A binder for this DUF559 domain-containing protein from Modestobacter faces a mixed chemical problem. The site is largely helical, with leucines, alanines and a phenylalanine lying among arginines and an aspartate. Nonpolar surface has to be covered without leaving charged groups cut off from both water and a partner. All structures and binding effects described here come from prediction, and none has been measured.

The target sequence: MELAGRLPLDDGVVLLDRFVAARATTLATLRLTAAELTGRGCRRARTACALADGLAASPPETRLRLLLSRSSLPPPVAQHVVRRGGMFLARVDFAWPERRIALEYEGAWHTTRVAADRRRIESLQAAGWRVLFVTAADLHSPAVLLARIAAALTE

The starting design, a 93-residue minibinder: DEEEREEKRREFREELEDLKELLRKFKKSRKAKRSKSSSSSSDEDEEKEEELKSRLIHAMFRAILAYLAFPGENSEEFFRILLEPLIEFMYLL

Predicted starting complex, target first:
């Protein structure tokens, strides 16, 4: 059985990402808050404020970012812009550009436009990119997901 | 150490109650605004709603920080309690 433990730190980062995404605060405010949090009992809050980036469109996307950051995988480039001949093709959630691998979260919380998604994927593939998709179900089996990504990176 | 943890539990509960009350007030203010005639709201009404929004934002932030300081034994339940107000807030924007 995979450990799907709910870490309070991770939940806090999810909440802070949503808070920034709602424009209720800013990353600058979070960084200042982290610098001001001292003493016993503030470590988790300080760390969460430092880890939030406000870019996730949903809680599962935040959890994917945190999972990758703790893994032994090479660190990806977040929000990587893929170009061909200088022309913009797409911005992907996570990328390993040296391997031309993109990783994207696709879940029930996102609006999916089949035709636009297909054209986007075809453009990336034509530029030599492989796109891996992560679903909510994949996040419930993190070791399996990480192994799948690792396999793609070594092919 | 146990005294500090009990203080944090109390602080978290207080922050949750403040958040719930402010969310209730903000929702009530939005409902009343929508039911008014097409005539414009007064400047005073707009200032009061903006003050409620600001207080709600601060209450949500304090509640998140309190959760992080003391997630408690039922952290999943507390996470859901905090996530609901955030989702409602985003929906009201």
């Amino acid at each position: 059985m995979e450990l799907a433990g709910r870490l309070p730190l991770d939940d806090g980062v999810v909440l802070l990402d949503r808070f920034v995404a709602a424009r209720a605060t800013t990353l600058a405010t979070l960084r200042l808050t982290a610098a001001e949090l001292t003493g016993r009992g503030c470590r988790r809050a300080r760390t969460a404020c430092a880890l939030a980036d406000g870019l996730a469109a949903s809680p599962p996307e935040t959890r994917l970012r945190l999972l990758l950051s703790r893994s032994s995988l090479p660190p990806p480039v977040a929000q990587h812009v893929v170009r061909r001949g200088g022309m913009f093709l797409a911005r992907v959630d996570f990328a390993w550009p040296e391997r031309r691998i993109a990783l994207e979260y696709e879940g029930a919380w996102h609006t999916t436009r089949v035709a636009a998604d297909r054209r986007r994927i075809e453009s990336l593939q034509a530029a030599g990119w492989r796109v891996l998709f992560v679903t909510a179900a994949d996040l419930h089996s993190p070791a399996v997901l990480l192994a799948r990504i690792a396999a793609a990176l070594t092919e | 150490d146990e005294e500090e943890r009990e203080e944090k539990r109390r602080e978290f509960r207080e922050e949750l109650e403040d958040l719930k009350e402010l969310l209730r007030k903000f929702k009530k203010s939005r409902k009343a605004k929508r039911s008014k005639s097409s005539s414009s709201s007064s400047d005073e009404d707009e200032e009061k709603e903006e003050e409620l929004k600001s207080r709600l934002i601060h209450a949500m932030f304090r509640a998140i920080l309190a959760y992080l300081a003391f997630p408690g034994e039922n952290s999943e339940e507390f996470f859901r309690i905090l996530l609901e107000p955030l989702i409602e807030f985003m929906y009201l924007l």

The binder meets the target mainly through its second and third helices. Each round makes substitutions in the reference, the best design up to that point.

## Round 1: F61I and S75N

Binder F61, in helix 2, lies against target L16, F19, L30 and T33, while S75, in helix 3, has no lasting contact. With F61I and S75N, predicted affinity is much lower, and the starting design remains the reference. I61 keeps target F19 and L30 and reaches T25, but loses L16 and T33; N75 stays off the target. Isoleucine, branched close to the backbone, may fit this spot poorly, though the two substitutions are not separated.

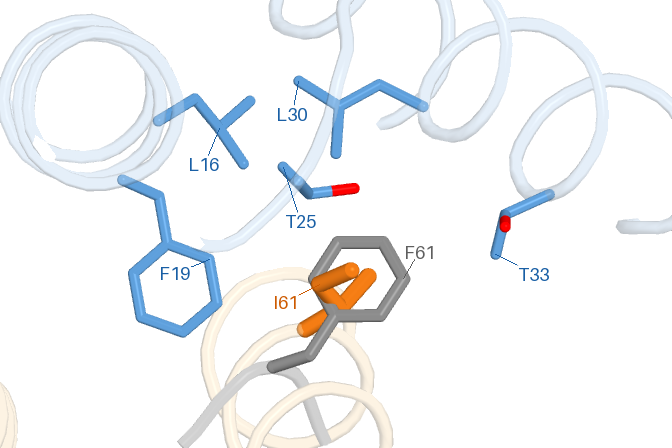
F61I beside target L16, F19, T25, L30 and T33, with the old side chain gray, the new one orange and target residues blue. These views use one predicted model apiece and draw its polar contacts as dashes; the text goes by what most predictions agree on, which may be fewer bonds.

## Round 2: M90E

Binder M90, near the end of helix 3, rests on target A22. M90E comes out ahead in the prediction and becomes the reference. The glutamate keeps that contact and forms a salt bridge with target R18. A long polar side chain probably suits this charged neighborhood better than methionine does.

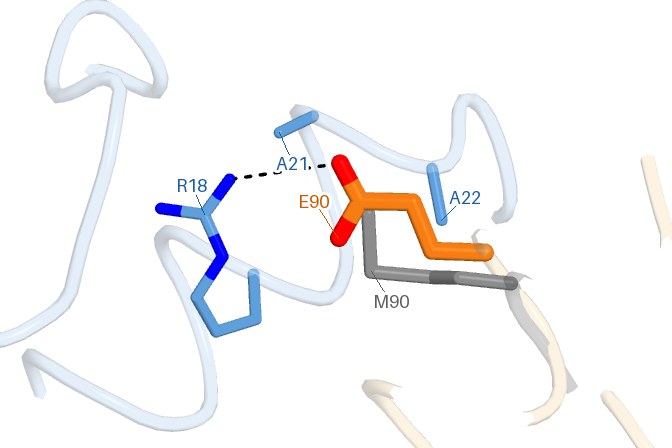
M90E with target R18, A21 and A22.

## Round 3: L68V and F79W

Binder L68, in helix 2, sits among target G12, R44, A45 and A48, with a backbone hydrogen bond to R44. F79, in helix 3, covers target R6, D11, V14 and L15. The combination of L68V and F79W falls far behind in the prediction. Tryptophan keeps the same partners, but valine loses target G12 and A48. It may be too short to fill the space, although the bulkier tryptophan could also contribute.

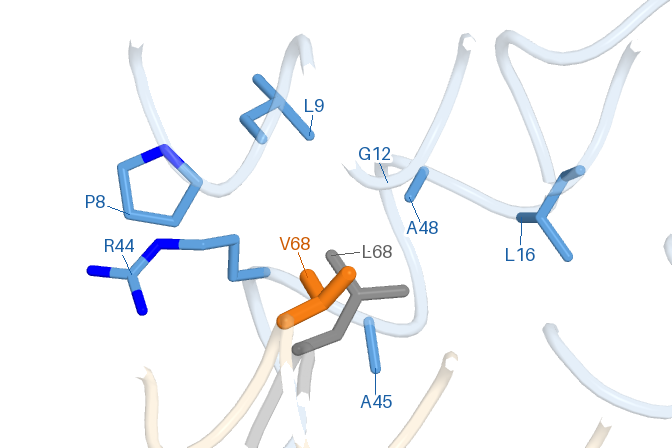
L68V amid target G12, L16, R44, A45 and A48.

## Round 4: A69M and L86I

Binder A69, in helix 2, only grazes target G41 and R44, while L86, in helix 3, contacts target L15, R18 and F19. Predicted affinity is higher with A69M and L86I, and both are carried forward. Methionine reaches target L37, G41 and C42 and makes a backbone hydrogen bond to R44; I86 keeps leucine's partners. Newly covered surface around the target loop is a plausible cause, but neither substitution is tested alone.

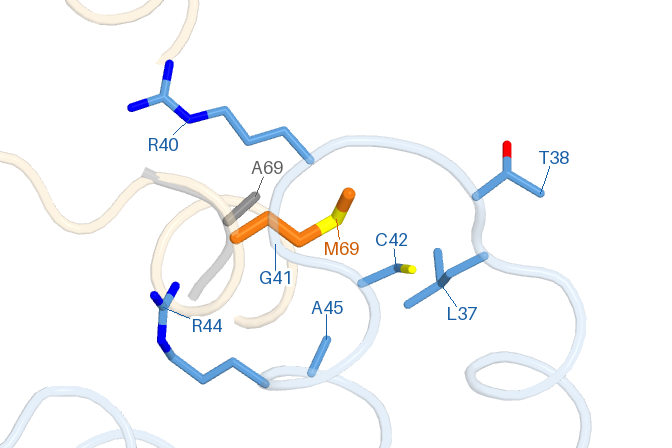
A69M near target L37, G41, C42 and R44.

## Round 5: I64R and I86K

Binder I64, in helix 2, touches target L15, L16 and F19, and I86 touches L15, R18 and F19. After I64R and I86K, predicted affinity is far lower. The model cannot place this binder reliably, so its contacts are unknown. Burying positive charges against nonpolar residues, close to target R18, would likely be costly.

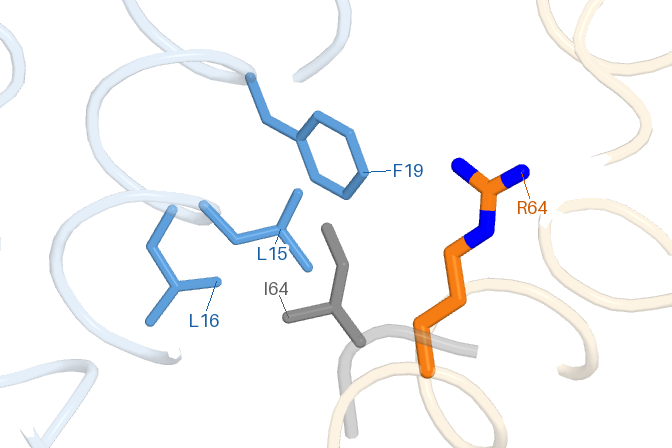
I64R with target L15, L16 and F19.

## Round 6: F61L and E76N

Binder F61 now contacts target F19, L30 and T33, and E76, in helix 3, just brushes target R6. F61L with E76N leaves predicted affinity about level, so the reference stays. Leucine retains only target F19, and asparagine skims R6 and D11. The contacts do not explain why this loss is tolerated, but an aromatic ring at 61 appears dispensable.

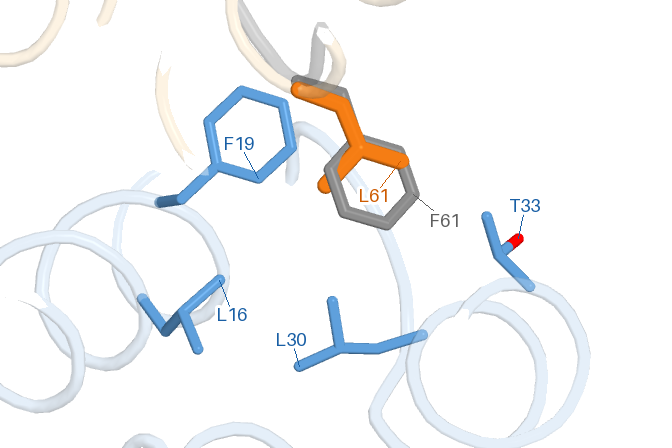
F61L facing target L16, F19, L30 and T33.

## Round 7: I57V and L82F

Binder I57, in helix 2, meets target A24, and L82, in helix 3, meets target L15. The design with I57V and L82F comes out far behind in the prediction. Both contacts survive, and valine adds target F19, although binder L83 loses target R18. These small shifts do not account for so large a drop.

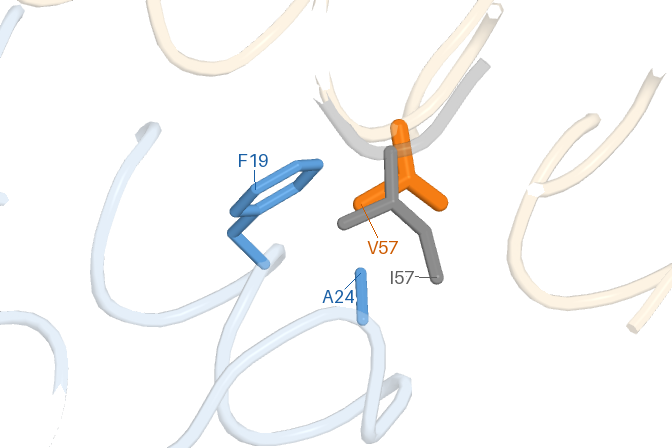
I57V next to target F19 and A24.

## Round 8: F79R and L83I

Binder F79 lies over target D11, V14 and L15, and L83, one helical turn along, contacts target L15, R18 and P59. With F79R and L83I, the prediction is roughly unchanged, and neither is kept. Arginine turns to target L7, while I83 touches D11 and L15 and binder F78 also reaches L15. These neighbors may make up for the surface that phenylalanine leaves.

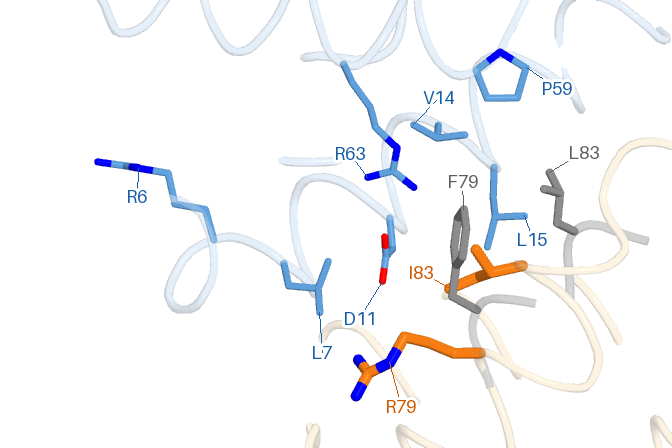
F79R and L83I with target R6, L7, D11, V14, L15 and P59.

## Round 9: L83A

Binder L83 spans target L15, R18 and P59. Trimming it with L83A lowers predicted affinity. Alanine makes only glancing contact with L15 and misses the others. This single substitution suggests that the position needs a sizable nonpolar side chain.

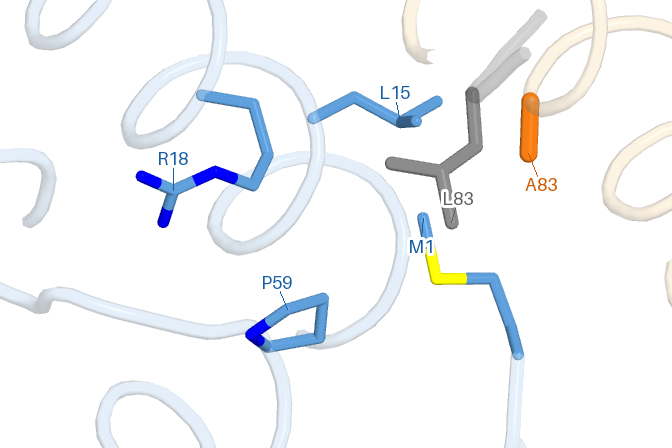
L83A near target L15, R18 and P59.

## Round 10: M69T and L83Q

Binder M69 contacts target L37, G41 and C42, with its backbone bonded to R44, and L83 again has target L15, R18 and P59. M69T with L83Q comes out behind in the prediction. Threonine only skims target G41, R44 and A45, and glutamine keeps just L15. Both trade away nonpolar contact, so either could be responsible.

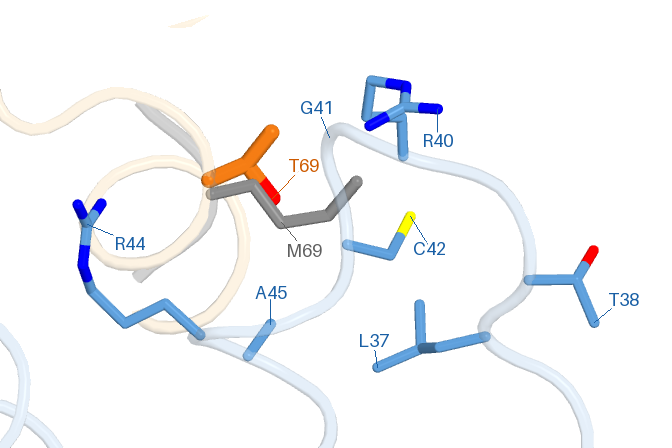
M69T beside target L37, G41, C42, R44 and A45.

## Round 11: L65E and F79H

Binder L65, in helix 2, touches target L37, and F79 touches target D11, V14 and L15. Predicted affinity drops steeply with L65E and F79H. The binder shifts: E65 meets target G41, H79 hydrogen-bonds to target R6, and binder F61 and I64 lose target F19 and L15, respectively. Since position 79 accepts arginine in round 8, the charge at 65 is a reasonable suspect, though it is not isolated.

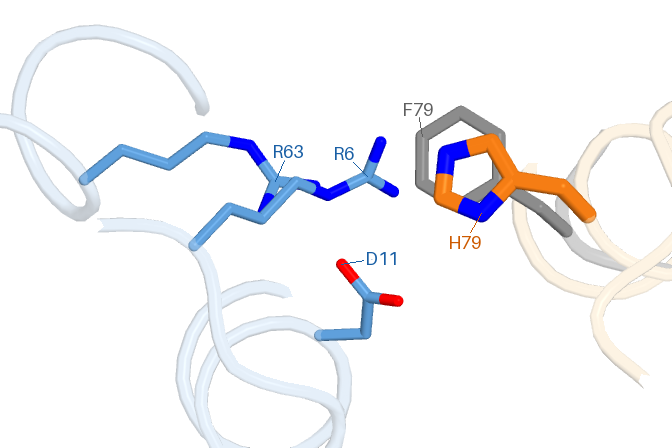
F79H with target R6, D11 and R63, the old binder laid onto the new pose.

## Round 12: M60Y and M69Y

Binder M60, in helix 2, leans on target F19, and M69 reaches target L37, G41, C42 and R44. Together, M60Y and M69Y put the design far behind in the prediction. Y60 still meets F19, while Y69 keeps G41 and C42 but loses L37 and the backbone hydrogen bond. A rigid ring may fit one or both places less well than flexible methionine.

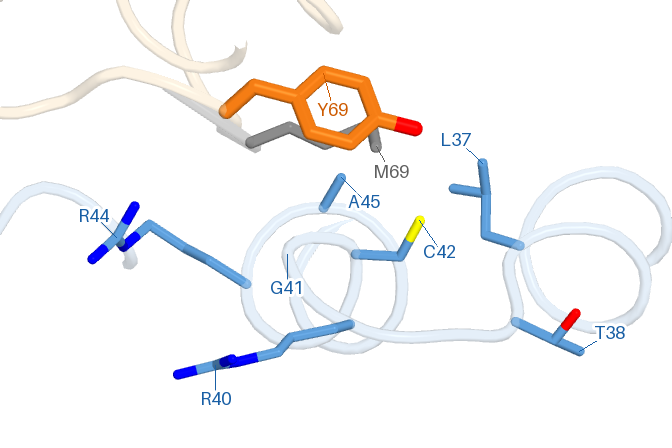
M69Y by target L37, G41, C42 and R44.

## Round 13: E90R

Binder E90 pairs with target R18 and touches A22. Reversing its charge with E90R makes little difference to predicted affinity, and glutamate stays. Arginine keeps A22, gives up the salt bridge and sits near the like charge of target R23. The gain in round 2 therefore probably reflects a long polar side chain more than a particular ion pair.

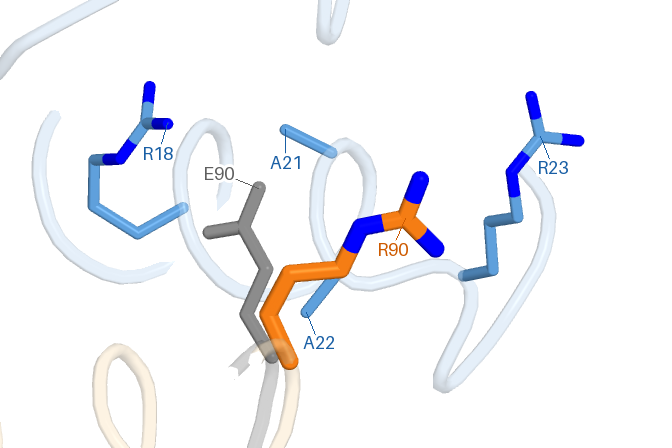
E90R with target R18, A21, A22 and R23.

## Round 14: L68R

Binder L68 nestles among target G12, R44, A45 and A48. For L68R, predicted affinity is much lower, and no dependable binding arrangement emerges. A long, positive side chain is probably hard to accommodate in this snug space beside target R44.

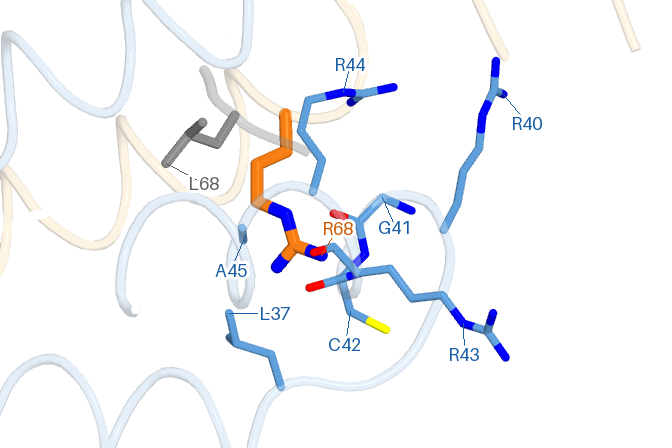
L68R near target G41, C42, R43, R44 and A45, the variant laid onto the earlier design's pose.

## Round 15: L68I and L93Q

Binder L68 has the same partners, target G12, R44, A45 and A48, while the terminal L93 only brushes target A22. L68I with L93Q comes out ahead in the prediction and is the new reference. Isoleucine keeps all of leucine's contacts and adds target L16; Q93 remains marginal. Nearby, binder M69 exchanges target L37 for A45. Better filling at 68 is plausible, but a polar residue at the chain's end may also help.

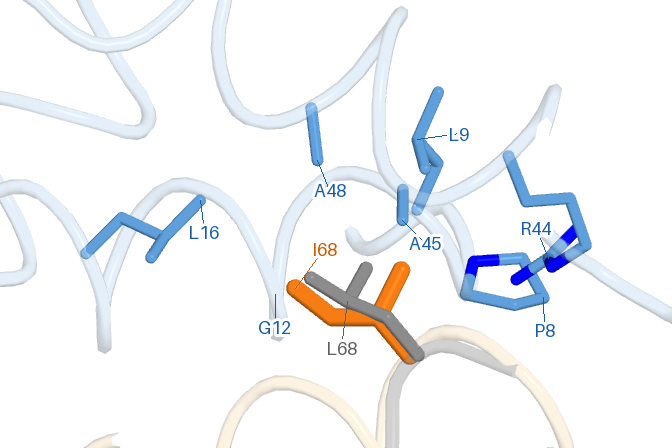
L68I amid target G12, L16, R44, A45 and A48.

## Round 16: E76F and F89T

Binder E76 now forms a salt bridge with target R6, and F89, in helix 3, covers target A22 and A24. E76F and F89T together give a far lower predicted affinity. F76 finds no stable partner, and threonine keeps only A22. Lost coverage at 89 or an exposed ring at 76 could explain the drop.

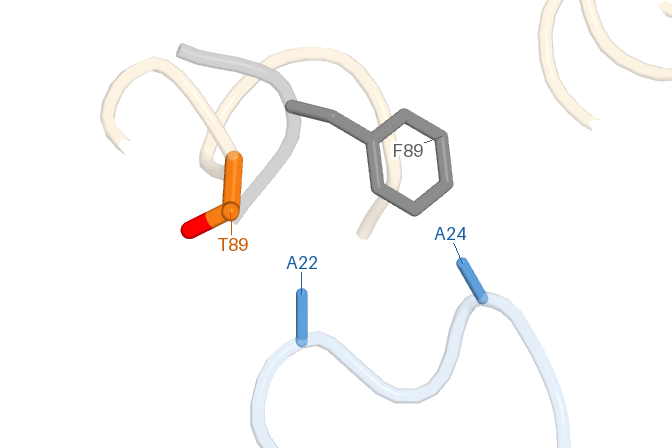
F89T with target A22 and A24.

## Round 17: D1S and E76R

Binder D1, at the start of the chain, has no regular target contact, and E76 pairs with target R6. With D1S and E76R, the design is about even with the reference in the prediction, and neither is adopted. S1 stays clear of the target, while R76 places a like charge near R6. The salt bridge seems to contribute little, perhaps because water screens charges here.

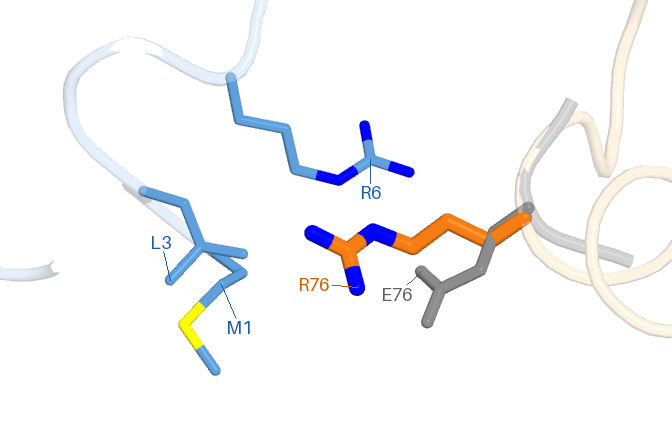
E76R near target M1, L3 and R6.

## What the target asks of a binder

The best design is that of round 15, carrying L68I, A69M, L86I, M90E and L93Q, and its predicted affinity is far higher than that of the start.

Its sequence: DEEEREEKRREFREELEDLKELLRKFKKSRKAKRSKSSSSSSDEDEEKEEELKSRLIHAMFRAILAYIMFPGENSEEFFRILLEPIIEFEYLQ

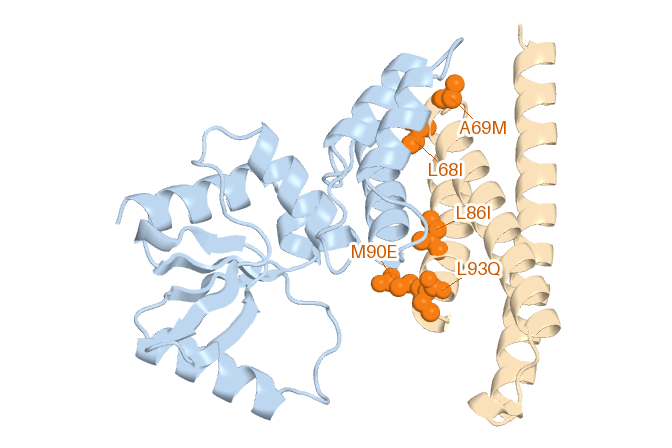
The final complex, with the target pale blue, the binder pale orange and side chains that differ from the start as orange spheres.

The predictions favor a continuous nonpolar face over target L15, L16 and F19, supplied by binder M60, F61, I64, L82, L83 and I86. Position 83 favors leucine over alanine, and 61 tolerates leucine in the pair tested. Binder I57 and F89 extend the face to target A24, L65 covers target L37, and Y67 hydrogen-bonds to target D11.

Beside target R44, the predictions favor isoleucine or leucine at binder position 68 and flexible methionine at 69. At the rim, positions 76 and 90 accept long polar side chains of either charge, and 79 can take arginine when paired with I83.

They disfavor arginine at 68 and, judging from paired substitutions, charges at 64, 65 or 86, smaller residues at 68, 69 or 89, and added rings at 60, 69 or 82. Overall, well-fitted nonpolar side chains appear to matter more to predicted affinity than salt bridges at the edge.